# Substitutions in a minibinder for a GNAT family N-acetyltransferase

The target is a GNAT family N-acetyltransferase from Micrococcales.

Target sequence: MTIELRPWILGDAPTLCTVYQEDTDLHVQFGGANLSTLELARHHISEQLPFSESFCNWAISVDGVAVGNVGLSAIDRCHRTAWVFYWLASAARGNGYASRALATVADKAFEDGLFRLELGHRVNNRASCTVATRAGFIIEGLERQKLQYGTERFDVETHARLQTDPRPETEPIPTAR

Starting binder sequence: QLPVLDPSKNPMEQFQRIQRAFSEVVERTGGDPDSPEYKRGRRQFDSFSRQFKSLFINGGALQ

This is the structural model for those sequences.
Amino acid sequence: MTIELRPWILGDAPTLCTVYQEDTDLHVQFGGANLSTLELARHHISEQLPFSESFCNWAISVDGVAVGNVGLSAIDRCHRTAWVFYWLASAARGNGYASRALATVADKAFEDGLFRLELGHRVNNRASCTVATRAGFIIEGLERQKLQYGTERFDVETHARLQTDPRPETEPIPTAR
Amino acid sequence: QLPVLDPSKNPMEQFQRIQRAFSEVVERTGGDPDSPEYKRGRRQFDSFSRQFKSLFINGGALQ
Repeated sequence: MTIELRPWILGDAPTLCTVYQEDTDLHVQFGGANLSTLELARHHISEQLPFSESFCNWAISVDGVAVGNVGLSAIDRCHRTAWVFYWLASAARGNGYASRALATVADKAFEDGLFRLELGHRVNNRASCTVATRAGFIIEGLERQKLQYGTERFDVETHARLQTDPRPETEPIPTAR
Repeated sequence: QLPVLDPSKNPMEQFQRIQRAFSEVVERTGGDPDSPEYKRGRRQFDSFSRQFKSLFINGGALQ
């Protein structure tokens, strides 16, 4: 089993399309993108996932197969902050990949001059809380009833990690970028 | 006058436009917090960033 963080490549499109079709709970993580066809998945990889001043996206690769994403968004170079997000295909969950990926990307972001990284998750999403905590993120607050899905509202817990915070003991993932 | 995220369009493209506009403001003003142009640009960027970040709040069990 070889795990790597790497740029998305067009060869990942069939897998990305399959994840989209099979893991419908992930649709909220794709920022509104429709990935239901190979052509749409290829377009997303070529136009939305490349590294830029706005976003950084790493594929979480297991034995050459992209099983998830870890990324930086909403990058503010003036205050040196970014929003961090991640997702895993359901079949890849329970292996610690998300926490290791998040910790690795946090270290890279600090090496690249960012100072503060932020994320949020629904309070009832305890797995995301565990991922963030293992990656060295510290709880900062609660946003009461921020999200609405159907007739139900959800609290959001926010976390941050600073360049000056202690590095977690979480094992890093080798990266190609 | 504050930009609003349009959910019917690609949110990544929308954020990139807002960020480019603010980067140009920072370049023109040197990031001077007392500049009226910087203050306007900062408000627009922060307002849109809050809307955009809400799309990436983890809602499912992922590990």

However plausible they seem, the structures and binding effects described here are all computed, not measured.

## 1. Position 53

Glutamate in place of the binder's Lys53 is predicted to impair binding severely. The lysine, in helix 2, lies against target Ala74 and Trp83 and forms a salt bridge with target Glu118. Reversing its charge probably turns that attraction into repulsion, and the candidate has no reliable binding position. The starting design remains the parent sequence.

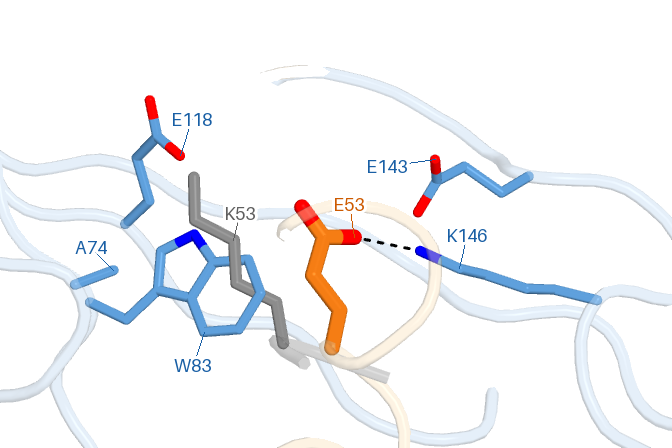
Glutamate (orange) in place of Lys53 (gray), with target Ala74, Trp83 and Glu118 in blue. Here and below, any dashes link polar atoms that lie close in one sampled model; the text goes by what most predictions agree on, which may be fewer bonds.

## 2. Positions 15 and 55

With valine in place of Phe15 and phenylalanine in place of Leu55, the candidate is a far poorer predicted binder. Phe15, in helix 1, covers target Ser54, Phe55 and Ala74, while Leu55, in helix 2, only grazes target Val28. No convincing complex emerges. Valine may be too small for its patch, although either substitution could be responsible.

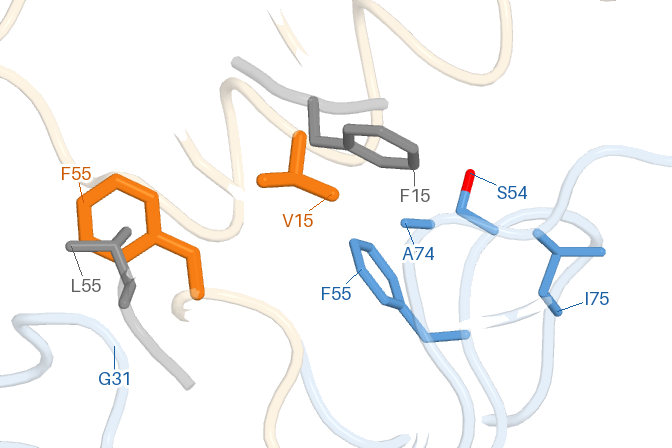
Valine in place of Phe15 and phenylalanine in place of Leu55, overlaid on the parent's pose near target Gly31, Ser54, Phe55 and Ala74.

## 3. Positions 54 and 58

Glutamate in place of Ser54, together with glutamine in place of Asn58, is predicted to improve binding. The helix 2 glutamate rests against the oppositely charged target Lys146, which serine hardly reaches. In the binder's terminal loop, Gln58 keeps asparagine's contacts with target Tyr86, Gly120 and His121. It trades a hydrogen bond to target Asn125 for bonds to Gln29 and the backbones of Tyr86 and Arg122, and also meets Ser128. Greater reach plausibly helps at both positions. This candidate becomes the parent sequence.

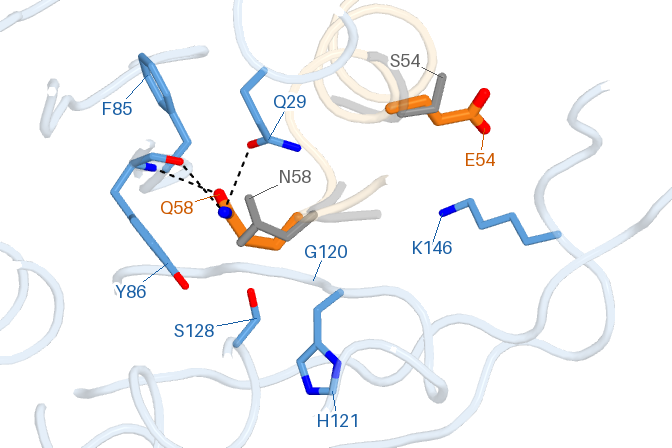
Glutamine in place of Asn58 and glutamate in place of Ser54, with target Gln29, Tyr86, Gly120, His121 and Lys146.

## 4. Position 61

Leucine in place of Ala61 leaves predicted binding about the same. The loop alanine has no consistent partner, whereas leucine touches target Asp25 and Leu26. The added contact brings no evident benefit, and the substitution is not kept.

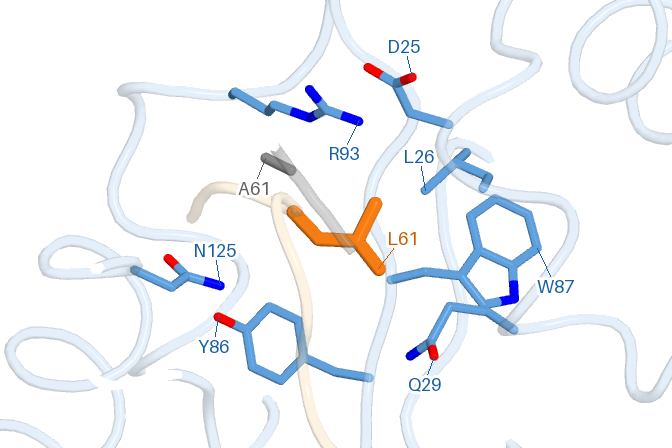
Leucine in place of Ala61 near target Asp25, Leu26 and Arg93, with the parent overlaid on the new pose.

## 5. Positions 53 and 56

Isoleucine in place of both Lys53 and Phe56 is expected to hurt badly. In the parent, Phe56 of helix 2 sits against target Gly31, Ser73, Trp83 and Phe85. Isoleucine supplies neither that aromatic face nor lysine's charge for target Glu118. Either loss might explain why the candidate cannot be placed with confidence.

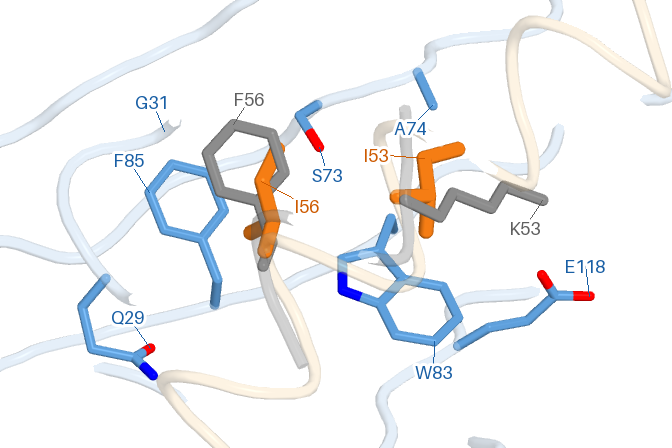
Isoleucine in place of Lys53 and Phe56, overlaid on the parent's pose near target Trp83, Phe85 and Glu118.

## 6. Positions 11 and 58

With serine in place of both Pro11 and Gln58, the modelled interface deteriorates. In helix 1, Ser11 turns a faint contact with target Gly31 into a backbone hydrogen bond. Ser58 still holds target Tyr86 and Gly120 but loses Gln29, His121, Arg122 and Ser128. The shorter loop side chain may cost more than helix 1 gains.

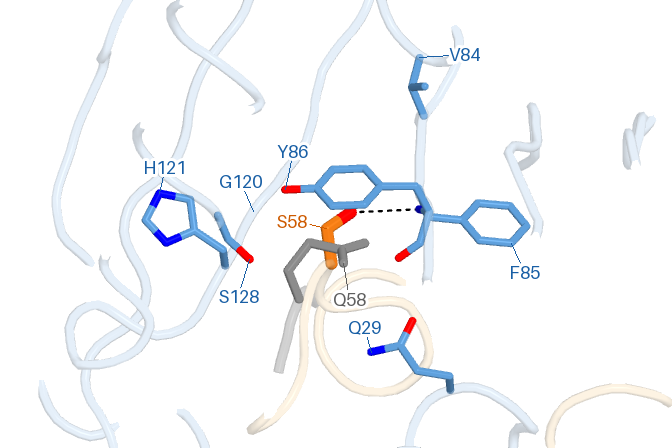
Serine in place of Gln58, with target Gln29, Tyr86, Gly120, His121 and Ser128.

## 7. Position 45

Aspartate in place of Phe45 makes a much poorer predicted binder. The helix 2 ring leans on target Asp76, which is already close to the binder's Asp46. Another carboxylate probably crowds negative charge here while removing the packing surface, and no dependable pose remains.

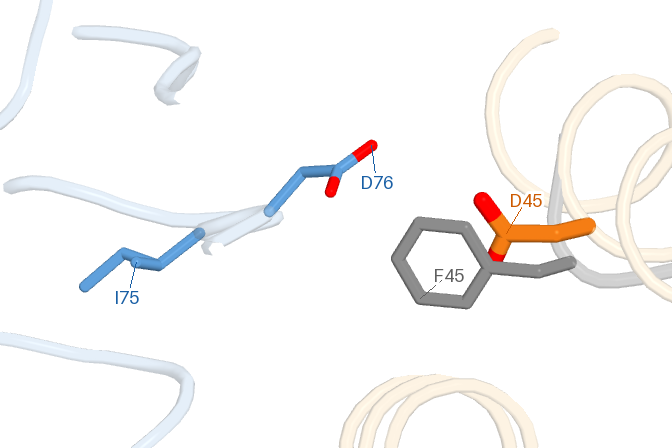
Aspartate in place of Phe45, with target Ile75 and Asp76.

## 8. Positions 19 and 55

Leucine in place of Gln19, with threonine in place of Leu55, is predicted to impair binding. Gln19, in helix 1, hydrogen-bonds to target Ser54 and the backbone of Ile75, which a leucine side chain cannot do. The binder adopts a different pose, with Leu19 against target Thr15, Thr18, Val19 and Val65. Thr55 loses leucine's contact with target Gly31. The shift cannot be assigned to either substitution alone.

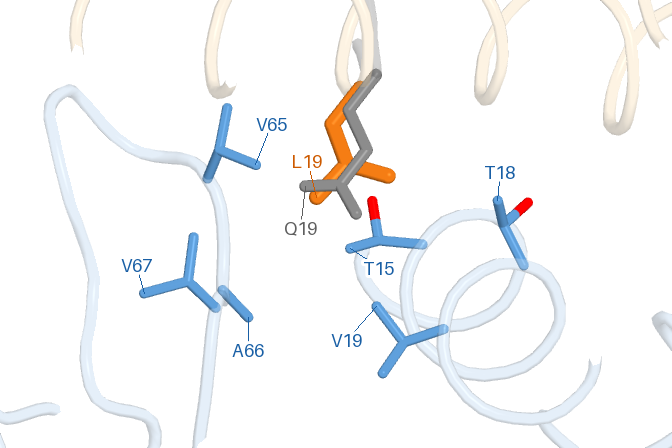
Leucine in place of Gln19 near target Thr15, Thr18, Val19 and Val65, with the parent overlaid on the new pose.

## 9. Positions 16 and 60

Glutamate in place of Gln16 and proline in place of Gly60 are together expected neither to help nor to hurt. In helix 1, glutamate lies against target Phe55, as the similarly shaped glutamine does. The loop proline rests on target Arg122, which glycine only brushes. The parent sequence stands.

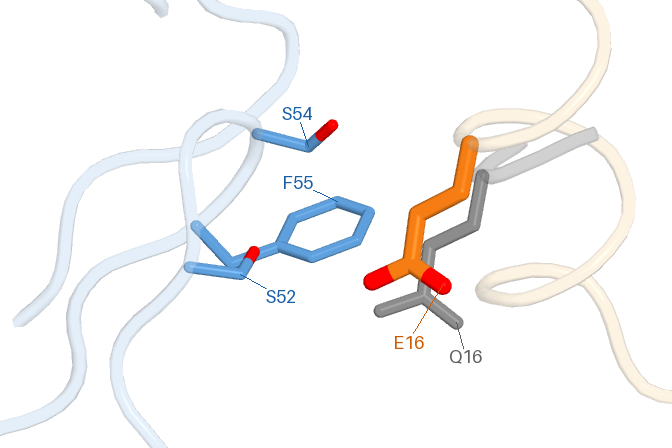
Glutamate in place of Gln16, with target Ser52, Ser54 and Phe55.

## 10. Positions 54 and 61

With aspartate in place of Glu54 and leucine in place of Ala61, predicted binding is essentially unchanged. Aspartate replaces packing against target Lys146 with a salt bridge, and leucine this time reaches target Arg93. These attractive-looking contacts yield no net gain, so neither substitution is kept.

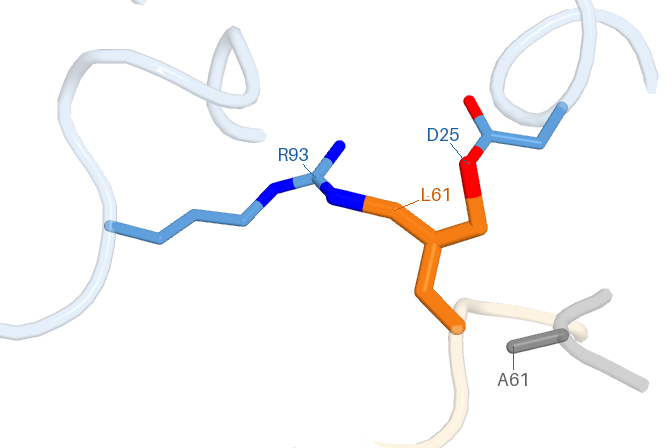
Leucine in place of Ala61, with target Asp25 and Arg93.

## 11. Positions 15 and 62

Histidine in place of Phe15 and tryptophan in place of Leu62 give a poorer predicted binder. His15 retains target Phe55 and Ala74 but loses Ser54, which also loses its hydrogen bond to binder Gln19. In the loop, where leucine skims target Asn124, tryptophan spreads over target Leu26, Gln29, Tyr86 and Arg93. The smaller, more polar ring may loosen helix 1, or the bulky tryptophan may disturb the loop.

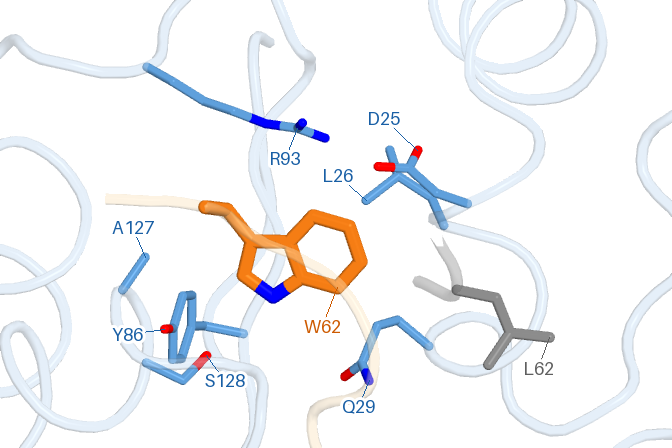
Tryptophan in place of Leu62 near target Leu26, Gln29, Tyr86 and Arg93, with the parent overlaid on the new pose.

## 12. Position 19

Phenylalanine in place of Gln19 is predicted to improve binding. Glutamine's hydrogen bonds give way to a ring lying against target Glu53, Ser54 and Arg77, while binder Phe15 and Phe52 lose touch with target Phe55. A broad aromatic face probably suits the aliphatic stems of the two charged side chains well enough to repay those losses. This candidate becomes the parent sequence.

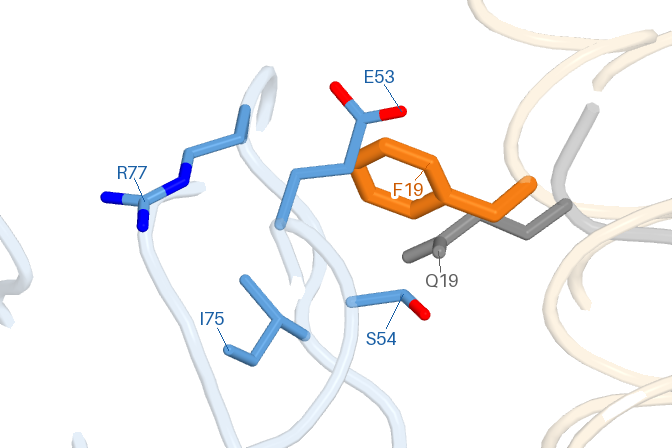
Phenylalanine in place of Gln19, with target Glu53, Ser54, Ile75 and Arg77.

## 13. Positions 16 and 57

With methionine in place of Gln16 and leucine in place of Ile57, the modelled interface deteriorates sharply. In the parent, Gln16 touches target Phe55, and the loop's Ile57 nestles among target His121, Lys146, Leu147 and Val156. The candidate finds no reliable placement. That niche may require isoleucine's branching, though methionine could also be at fault.

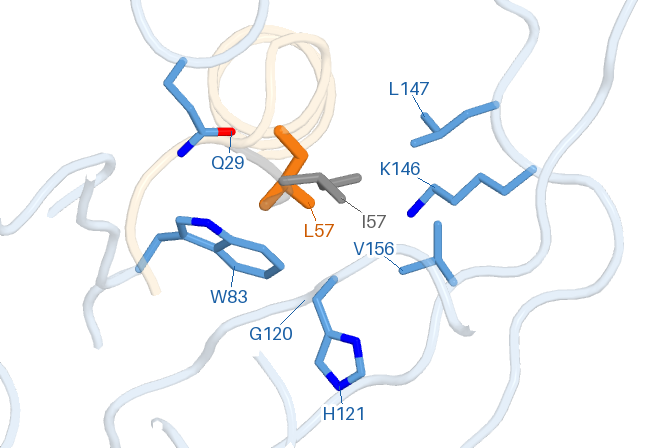
Leucine in place of Ile57, overlaid on the parent's pose near target His121, Lys146, Leu147 and Val156.

## 14. Positions 13 and 53

Asparagine in place of Glu13, with leucine in place of Lys53, is expected to hurt greatly. The first substitution removes a helix 1 charge unfavorably close to target Glu47, but the second removes the salt bridge to target Glu118, and no credible complex results. Three replacements of Lys53 now accompany large losses, which suggests that its charge matters, although only glutamate is tested alone.

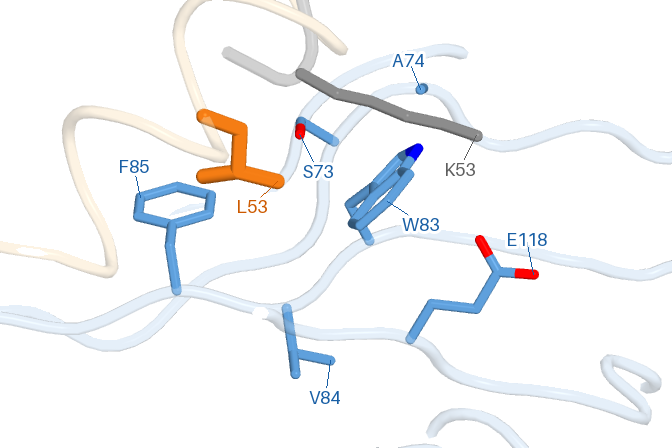
Leucine in place of Lys53, with target Ala74, Trp83 and Glu118.

## 15. Positions 16 and 52

Glutamate in place of Gln16 and leucine in place of Phe52 give a better predicted binder. Glu16 only grazes target Ser52, Ser54 and Phe55, and Leu52 keeps helix 2's contact with target Ala74. Binder Asn10 gains a hydrogen bond to the backbone of target Glu47, while binder Phe56 loses packing against target Ser73 and Trp83. These mixed changes do not clearly explain the gain. Both substitutions enter the parent sequence.

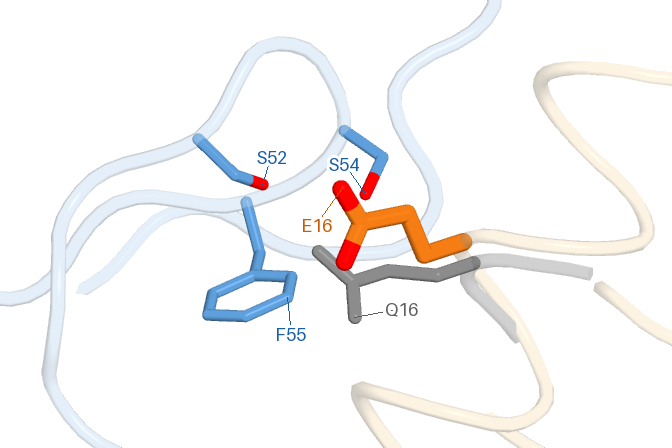
Glutamate in place of Gln16, with target Ser52, Ser54 and Phe55.

## 16. Positions 12 and 19

Asparagine in place of Met12, with histidine in place of Phe19, is predicted to impair binding. In helix 1, Asn12 preserves contact with target Phe55 and adds a hydrogen bond to the backbone of target Gln48. His19 keeps target Glu53 and Ser54 but misses Ile75 and Arg77. The smaller ring's reduced coverage is a plausible cause, though it is not tested separately.

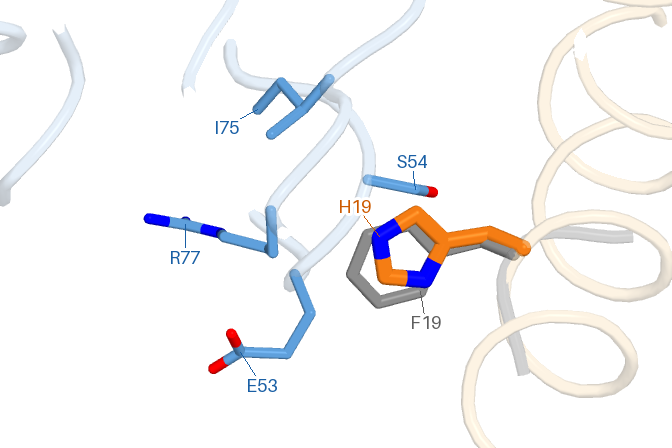
Histidine in place of Phe19, with target Glu53, Ser54, Ile75 and Arg77.

## 17. Positions 12 and 55

With leucine in place of Met12 and tyrosine in place of Leu55, the candidate is a far poorer predicted binder. Residue 12 leaves target Phe55 for Gly31, where Tyr55 also settles more closely than leucine does. Binder Asn10 loses target Glu47 and Gln48, and binder Phe19 loses target Arg77. The pair may therefore unseat helix 1.

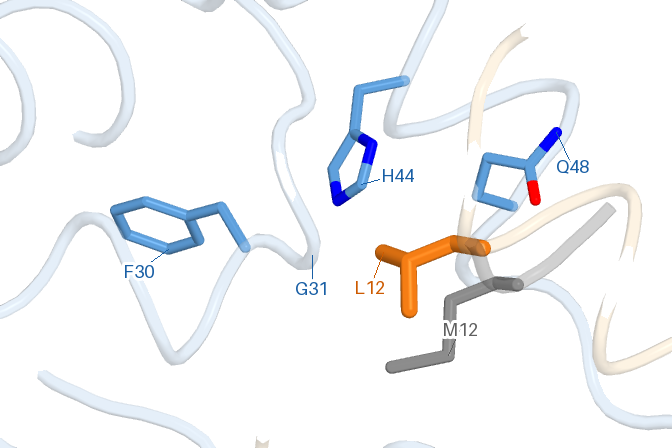
Leucine in place of Met12 near target Phe30, Gly31, His44 and Gln48, with the parent overlaid on the new pose.

## What the predictions favor

Candidate 15 is the best overall and a far better predicted binder than the start. It carries Glu16, Phe19, Leu52, Glu54 and Gln58, and its interface is modelled with confidence.

Final binder sequence: QLPVLDPSKNPMEQFERIFRAFSEVVERTGGDPDSPEYKRGRRQFDSFSRQLKELFIQGGALQ

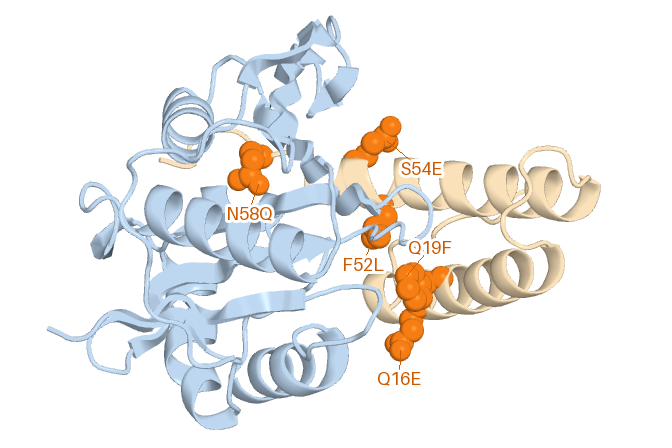
The final complex, with the target pale blue, the binder pale orange and side chains that differ from the start as orange spheres.

On helix 1, the predictions favor large nonpolar side chains: Met12 against target Phe55, Phe15 against target Ser54 and Ala74, and Phe19 across target Glu53, Ser54, Ile75 and Arg77. On helix 2, they favor a positive Lys53 for target Glu118, an uncharged Phe45 beside target Asp76, and an aromatic Phe56 against target Gly31 and Phe85. Leucine suffices at position 52, and either acidic residue appears acceptable at position 54, facing target Lys146. In the loop, they favor Ile57 in the niche around target Leu147 and Val156, and the long amide of Gln58 reaching target Gln29 and Tyr86. The evidence is most direct at positions 19, 45 and 53, since the other preferences rest on paired substitutions.

The predictions disfavor removing the charge of Lys53, adding an acid beside target Asp76, and shrinking or reshaping the main packing residues. Extra bulk at binder positions 55, 61 and 62 can add contacts, but no candidate carrying it is predicted to bind better.